# Designing a minibinder for a Poribacteria DUF952 protein

The target is a DUF952 domain-containing protein from Poribacteria bacterium.

Target sequence: MAKAVPAIIYHMTTEESHAVDDGDDGYKPDCYDEEGFIHTCTEPEWVELIGARVFPPEADILLLELDTARVRAEIIVEPAKDHWFPHIFGPLNRDAVLRSSVMVRDADGSPVFPPDWR

Starting binder sequence: MRRRRRRRRRRRALLEAYRWLELFFWLYMENFGEEDEGSPEYLYYYDRFMRIRERILERLRAA

Predicted complex (target, then binder):
Amino acid sequence: MAKAVPAIIYHMTTEESHAVDDGDDGYKPDCYDEEGFIHTCTEPEWVELIGARVFPPEADILLLELDTARVRAEIIVEPAKDHWFPHIFGPLNRDAVLRSSVMVRDADGSPVFPPDWR
Amino acid sequence: MRRRRRRRRRRRALLEAYRWLELFFWLYMENFGEEDEGSPEYLYYYDRFMRIRERILERLRAA
């Protein structure tokens, strides 16, 4: 059974990358042209795990909370092991972002999902 | 100075994309057993991820 698109999904980026939006098309991560889609996560635990693996310890991770009902581009939920990752196939309109936060890191340097968002 | 900072940001982003792609590909391939190799779904995702991977590596070599 195909997984439904969740109402809320999360995208990890940087403030510098997120600020680079010169067009009417909306936000594209720095490597959108190479990948062809925008990565997101559905679960706080996956945000933390992937954030730790993808971003170097010195990076400030900007976490975006997205309302999928507002996303204009197509979202396809694609499988990976025991989890499903929504992929956004197009630029992200900025009015889909409900809130954003620079992630705090714990004593081990691991990014922490914002407690006030749970 | 501006050009150098932009190149560093771009290279960092390419490395992040590479790590994300490798993680996603590894997680995805764990869904398949030996009997699934060669299926249309397997070949579609395998080919897609390898093409994206090559594009990222190409850019890293040029950057």
């Amino acid at each position: 059974m195909a997984k439904a698109v969740p109402a809320i999904i999360y995208h990890m980026t940087t403030e510098e990358s997120h600020a680079v939006d010169d067009g009417d098309d909306g936000y594209k991560p720095d490597c959108y042209d190479e990948e062809g889609f925008i990565h997101t996560c559905t679960e706080p635990e996956w945000v933390e795990l992937i954030g730790a693996r993808v971003f170097p310890p010195e990076a400030d991770i900007l976490l975006l909370e997205l309302d999928t009902a507002r996303v204009r581009a197509e979202i396809i939920v694609e499988p990976a092991k025991d989890h499903w990752f929504p992929h956004i196939f197009g630029p992200l309109n900025r009015d889909a972002v409900l809130r954003s936060s620079v992630m705090v890191r714990d004593a081990d340097g691991s990014p922490v999902f914002p407690p006030d968002w749970r | 100075m501006r050009r150098r900072r932009r190149r560093r940001r771009r290279r960092r982003a390419l490395l992040e994309a590479y790590r994300w792609l490798e993680l996603f590909f590894w997680l995805y391939m764990e869904n398949f057993g030996e009997e699934d190799e060669g299926s249309p779904e397997y070949l579609y995702y395998y080919d897609r991820f390898m093409r994206i991977r090559e594009r990222i590596l190409e850019r890293l070599r040029a950057a």

All structures and outcomes here are computed predictions, and none comes from a binding measurement.

## The target-facing side of helix 1

What happens when binder Glu16 is changed to Met? The glutamate lies against target Val54 and Phe55. The mutant ranks level with the starting design, which remains the current lead. Methionine touches Phe55 and Pro56, while binder Arg10 and Trp20 each give up a contact. The position does not seem to need a charge.

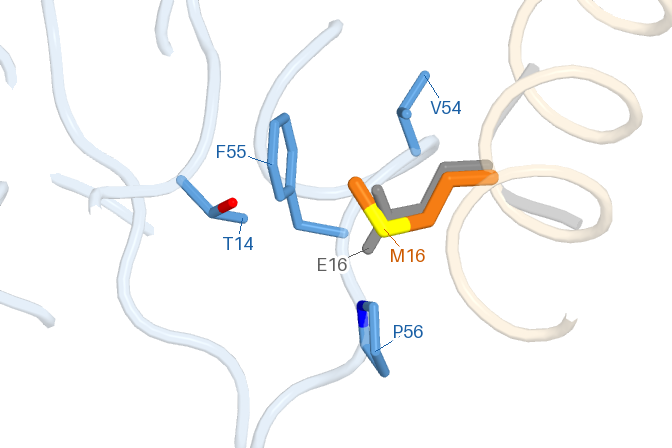
Glu16 to Met near target Val54, Phe55 and Pro56, with the old side chain gray, the new one orange and target residues blue. Only one of the repeated predictions is pictured each time, with dashes for its possible hydrogen bonds; the discussion ignores those that don't recur across predictions.

How does Phe24 to Ile fare? The binder's ring rests on target Phe85 and His87. The replacement is predicted to be tolerated, without displacing the lead. Isoleucine keeps Phe85 but misses His87, and binder Tyr45 loses its hydrogen bond to target Glu78. An aromatic ring appears dispensable here.

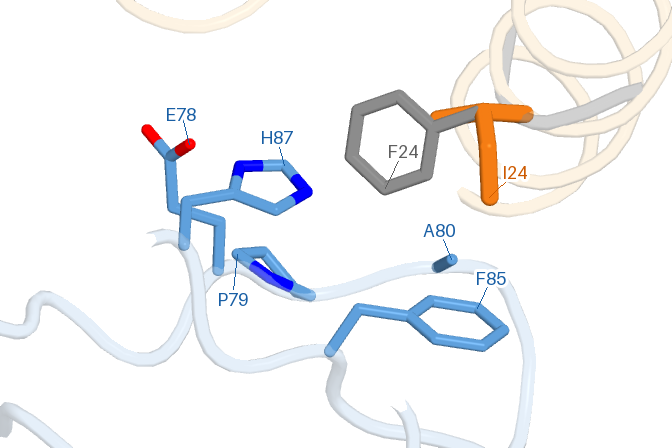
Phe24 to Ile beside target Phe85 and His87.

What does Trp20 to Tyr do? The binder's tryptophan hydrogen-bonds to target His39 and contacts His39, Cys41, Ile50 and Val54. Predicted affinity increases, and this mutant becomes the current lead. Tyrosine retains His39, Ile50 and Val54 without the hydrogen bond, and binder Arg48 gains contact with target Phe37. The smaller ring may fit this partly hydrophobic site more comfortably.

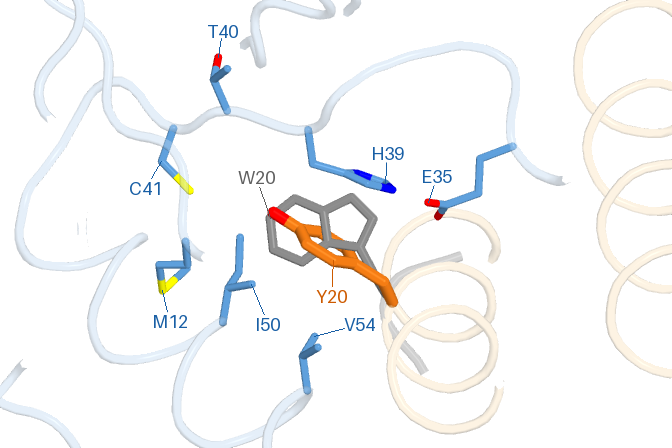
Trp20 to Tyr among target His39, Cys41, Ile50 and Val54.

What is the effect of Ala17 to Thr? The binder's methyl group meets target Cys31 and Glu35. This mutant ranks lower and is set aside. Threonine has the same partners, and binder Leu23 and Tyr45 even add contacts, so the contacts do not explain the drop. A branched side chain may be cramped here, and threonine also favors helices less than alanine does.

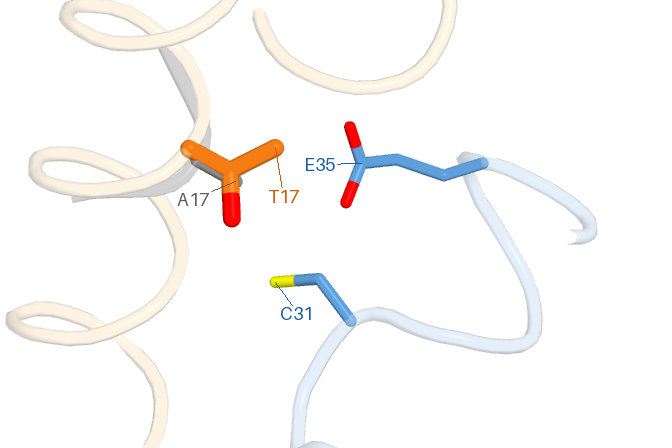
Ala17 to Thr next to target Cys31 and Glu35.

How does the binder respond to Leu27 to Lys? Leucine touches target Trp46, Ala80 and Lys81, and its backbone hydrogen-bonds to that of Lys81. The replacement is predicted to be severely damaging and is discarded. No reliable bound arrangement emerges. Lysine probably brings an unwelcome charge to a hydrophobic contact that already has a positive neighbor.

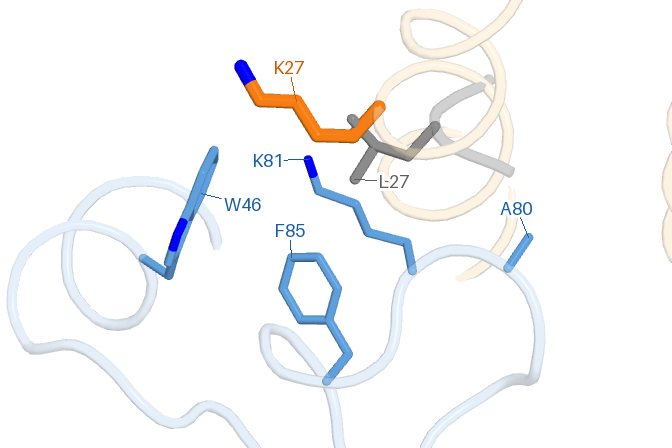
Leu27 to Lys near target Trp46, Ala80, Lys81 and Phe85.

What about Leu23 to Tyr? In the current lead, this binder leucine leans on target Ile50. The replacement is expected to reduce affinity, so leucine stays. Tyrosine reaches Trp46 and Arg53 as well as Ile50, but its rigid ring may fit poorly between the two proteins. Touching more residues need not improve a design.

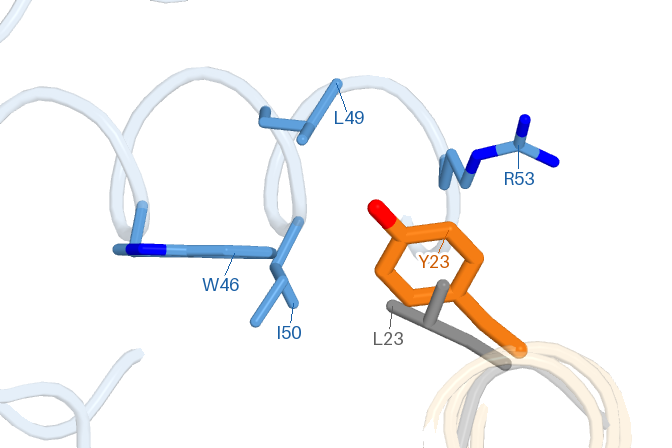
Leu23 to Tyr beside target Trp46, Ile50 and Arg53.

## Charged contacts and the hydrophobic center

What follows from Arg59 to Tyr in binder helix 2? Arginine lies along target Glu34 and forms a salt bridge with it. The mutant ranks far lower and is dropped. Its position on the target becomes uncertain, suggesting that this charge pair, which neutral tyrosine cannot form, helps anchor helix 2.

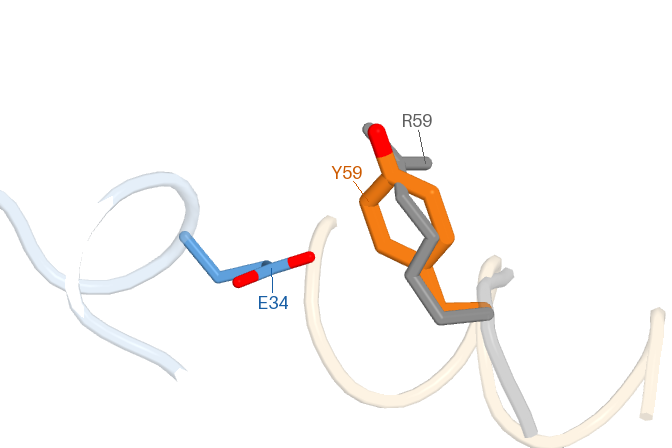
Arg59 to Tyr opposite target Glu34.

How does Phe24 to Met compare with the current lead? With Tyr20 in place, the binder's phenylalanine contacts target Phe85. The replacement is predicted to be advantageous and is carried forward. Methionine touches both Phe85 and Ile50. Binder Leu23 gains target Arg53 and Asn31 gains Ala80, although Leu27 loses its contacts with Ala80 and Lys81. A flexible hydrophobic chain may settle into this site more easily than a ring.

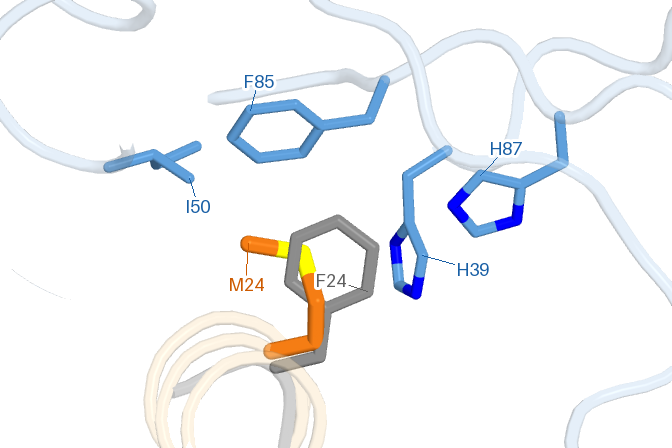
Phe24 to Met among target Ile50, Phe85 and His87.

What happens with Arg9 to Glu? This arginine in binder helix 1 touches target Glu16 and makes a salt bridge to Asp30. Predicted affinity decreases, and the lead keeps Arg9. Glutamate finds no lasting partner, and binder Arg12 also loses its salt bridge to target Glu16. The acidic patch likely repels the new negative charge.

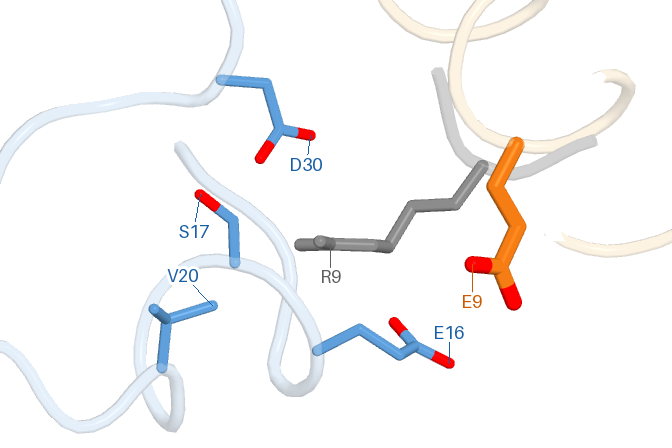
Arg9 to Glu near target Glu16 and Asp30.

What comes of Leu23 to Ala? The binder's leucine now sits against target Leu49, Ile50 and Arg53. The replacement is expected to reduce affinity sharply and is not kept. The complex can no longer be modelled with confidence, perhaps because alanine leaves a hydrophobic gap. Taken with the tyrosine mutant, this suggests a site suited to a medium-sized aliphatic side chain.

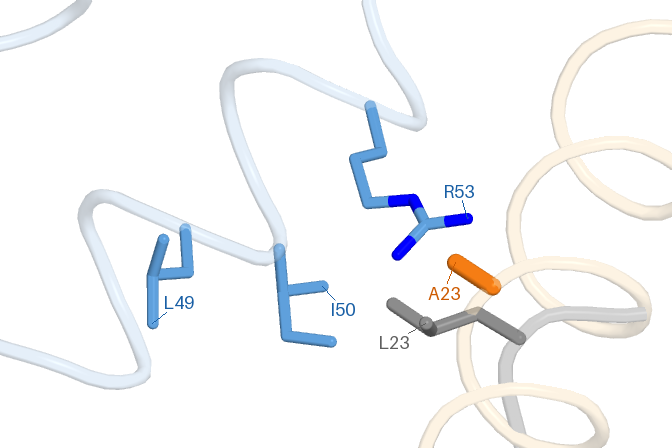
Leu23 to Ala facing target Leu49, Ile50 and Arg53.

## Around target Glu78 to Lys81

What does Tyr44 to Phe change? This tyrosine in binder helix 2 only grazes target Glu78. The ranking is essentially unchanged, and the lead stands. Phenylalanine makes no persistent contact with the target, so the hydroxyl at this peripheral position probably contributes little.

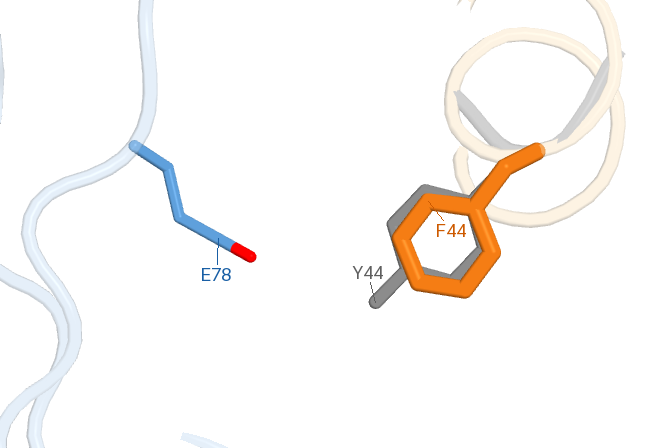
Tyr44 to Phe near target Glu78.

How does Asn31 to Ala perform? Near the end of binder helix 1, asparagine contacts target Ala80 and Lys81. The replacement is predicted to be tolerated but is not adopted. Alanine keeps only Ala80. Meanwhile, binder Leu27 recovers its backbone hydrogen bond to Lys81, Glu30 meets Lys81, and Ile56 meets target Glu34. These gains may offset the loss.

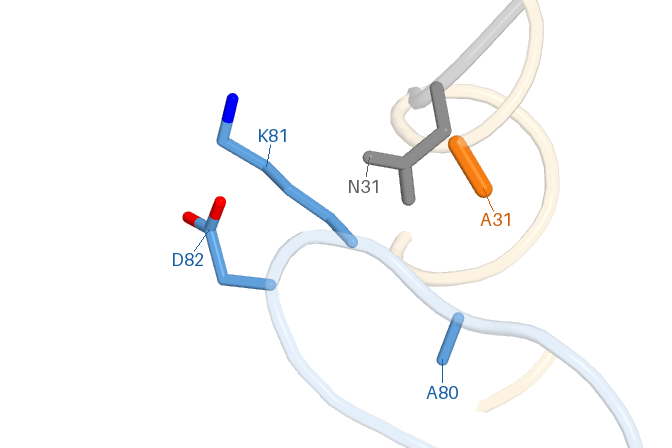
Asn31 to Ala beside target Ala80 and Lys81.

What is the result of Tyr28 to Thr? The binder's tyrosine rests on target Glu78 and hydrogen-bonds to its backbone. This mutant ranks higher and takes over as the current lead. Threonine only brushes Pro79 and Ala80, but its binder neighbors rearrange. Leu27 hydrogen-bonds to the Lys81 backbone, Glu30 contacts Lys81, and Asn31 trades its Lys81 contact for a hydrogen bond to the Ala80 backbone. Removing the ring may let the helix sit more snugly against this stretch.

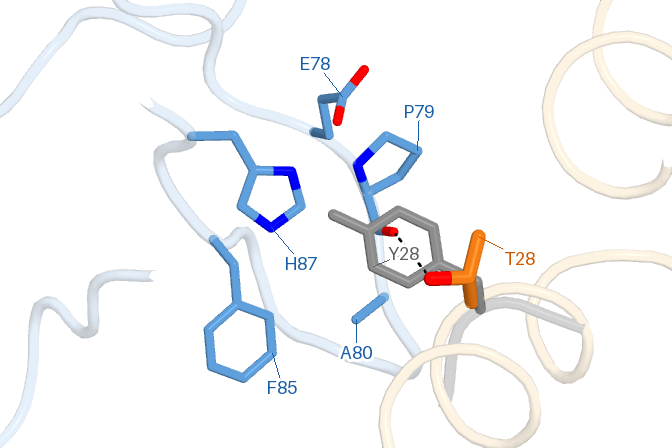
Tyr28 to Thr near target Glu78, Pro79 and Ala80.

Does Tyr45 to Phe make a difference? The ring, on binder helix 2, lies over target Glu78 and Pro79. Predicted affinity holds steady, so Tyr45 remains. Phenylalanine preserves both contacts, suggesting that the ring provides the useful packing in this design.

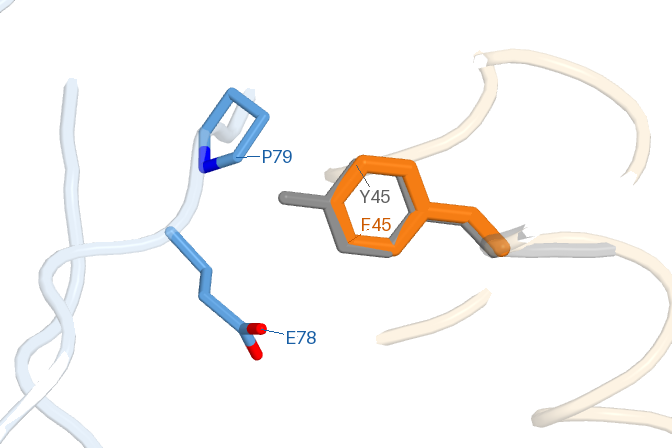
Tyr45 to Phe against target Glu78 and Pro79.

## Helix 1 and the adjoining loop

Where does Ala17 to Met leave the design? The binder's alanine touches target Cys31. Predicted affinity decreases steeply, and alanine is retained. Methionine reaches Glu35 as well as Cys31, but binder Arg9 loses its salt bridge to target Asp30. Since both threonine and helix-friendly methionine rank lower, limited space is the likeliest shared cause.

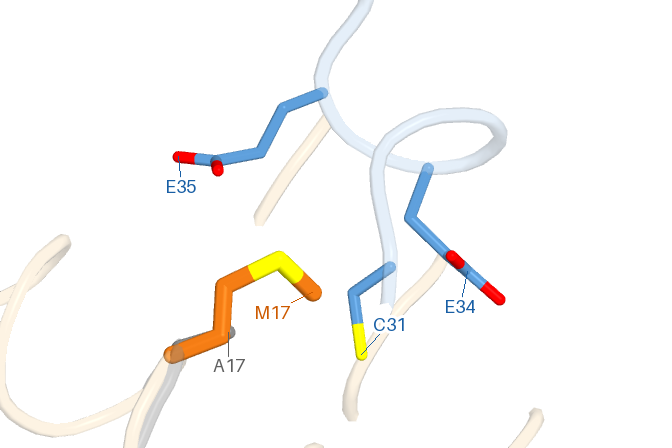
Ala17 to Met beside target Cys31, Glu34 and Glu35.

What effect does Asn31 to Ser have? The binder's asparagine now touches target Ala80 and hydrogen-bonds to its backbone. The replacement is expected to enhance affinity and joins the lead. Serine keeps the Ala80 contact without that bond, while binder Tyr45 gains a hydrogen bond to target Glu78. A small polar residue may suit this edge. Alanine was neutral, but it was tried before Thr28 arrived, so size and polarity cannot be cleanly separated.

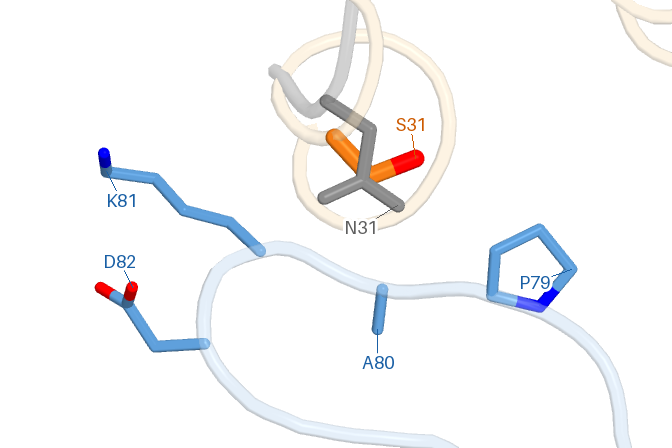
Asn31 to Ser near target Pro79, Ala80 and Lys81.

How about Asp36 to Lys? This aspartate lies in the binder's loop and has no regular target partner. The mutant ranks alongside the current lead, which is left as it is. Lysine finds no partner either, so the charge reversal is probably too far from the target to matter.

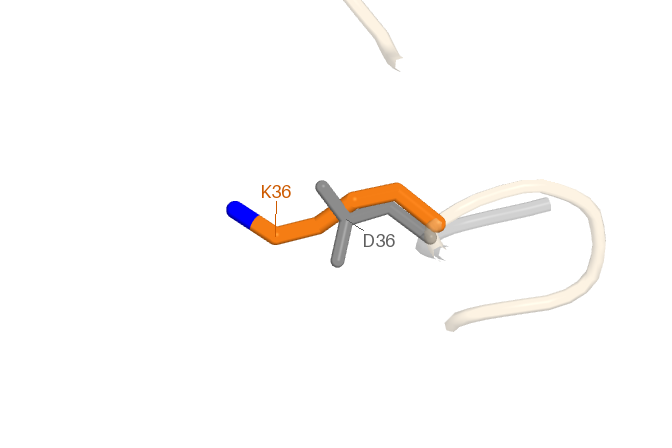
Asp36 to Lys, with no target residue close enough to be drawn.

What happens on reverting Met24 to Phe, now that Thr28 and Ser31 are present? The binder's methionine contacts target Phe85. The reversion is predicted to be damaging, and Met24 stays. Phenylalanine touches Ile50, Ala80 and Phe85, and contacts are gained elsewhere too. However, binder Leu27 loses Phe85 and Glu30 loses Lys81. The rigid ring may disturb its neighbors, consistent with the earlier preference for methionine.

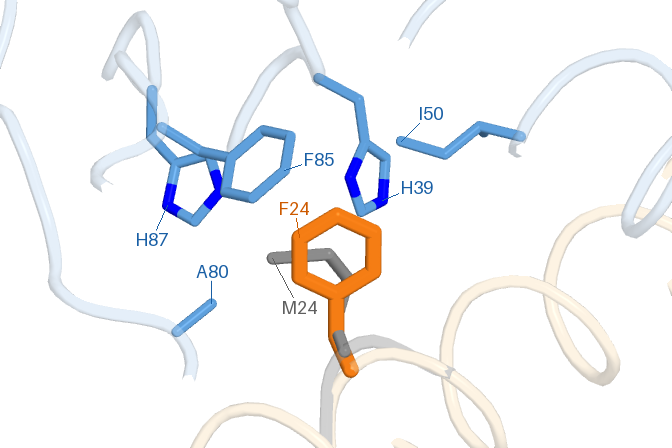
Met24 to Phe among target Ile50, Ala80 and Phe85.

## The resulting interface

The best design combines Trp20 to Tyr, Phe24 to Met, Tyr28 to Thr and Asn31 to Ser. It ranks far higher than the start, and its interface is predicted with confidence.

Final binder sequence: MRRRRRRRRRRRALLEAYRYLELMFWLTMESFGEEDEGSPEYLYYYDRFMRIRERILERLRAA

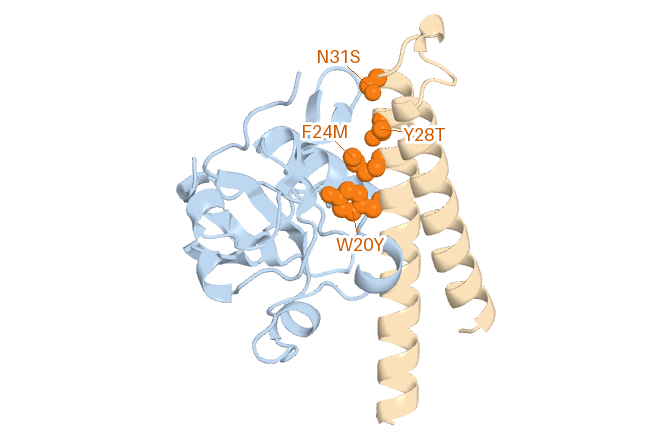
The final complex, with the target pale blue, the binder pale orange and the side chains that differ from the start shown as orange spheres.

The predictions favor a hydrophobic center of moderate bulk on binder helix 1. Tyr20 meets target His39, Ile50 and Val54, Leu23 meets Ile50 and Arg53, Met24 meets Phe85, and Leu27 meets Trp46 and Phe85. Small side chains are favored on either side: alanine at 17 against target Cys31, and threonine at 28 and serine at 31 along Pro79 and Ala80.

Positive charge is favored opposite the target's acidic residues, with binder Arg9 pairing with Glu16 and Asp30, and Arg59 with Glu34. Binder Arg48 also pairs with target Glu78, though it was not varied. Binder positions 16, 36, 44 and 45 tolerate the replacements tried.

The predictions argue against enlarging Ala17, giving position 23 a large ring or only a methyl group, placing lysine at 27, and removing the positive charge at 9 or 59 in favor of glutamate or tyrosine, respectively.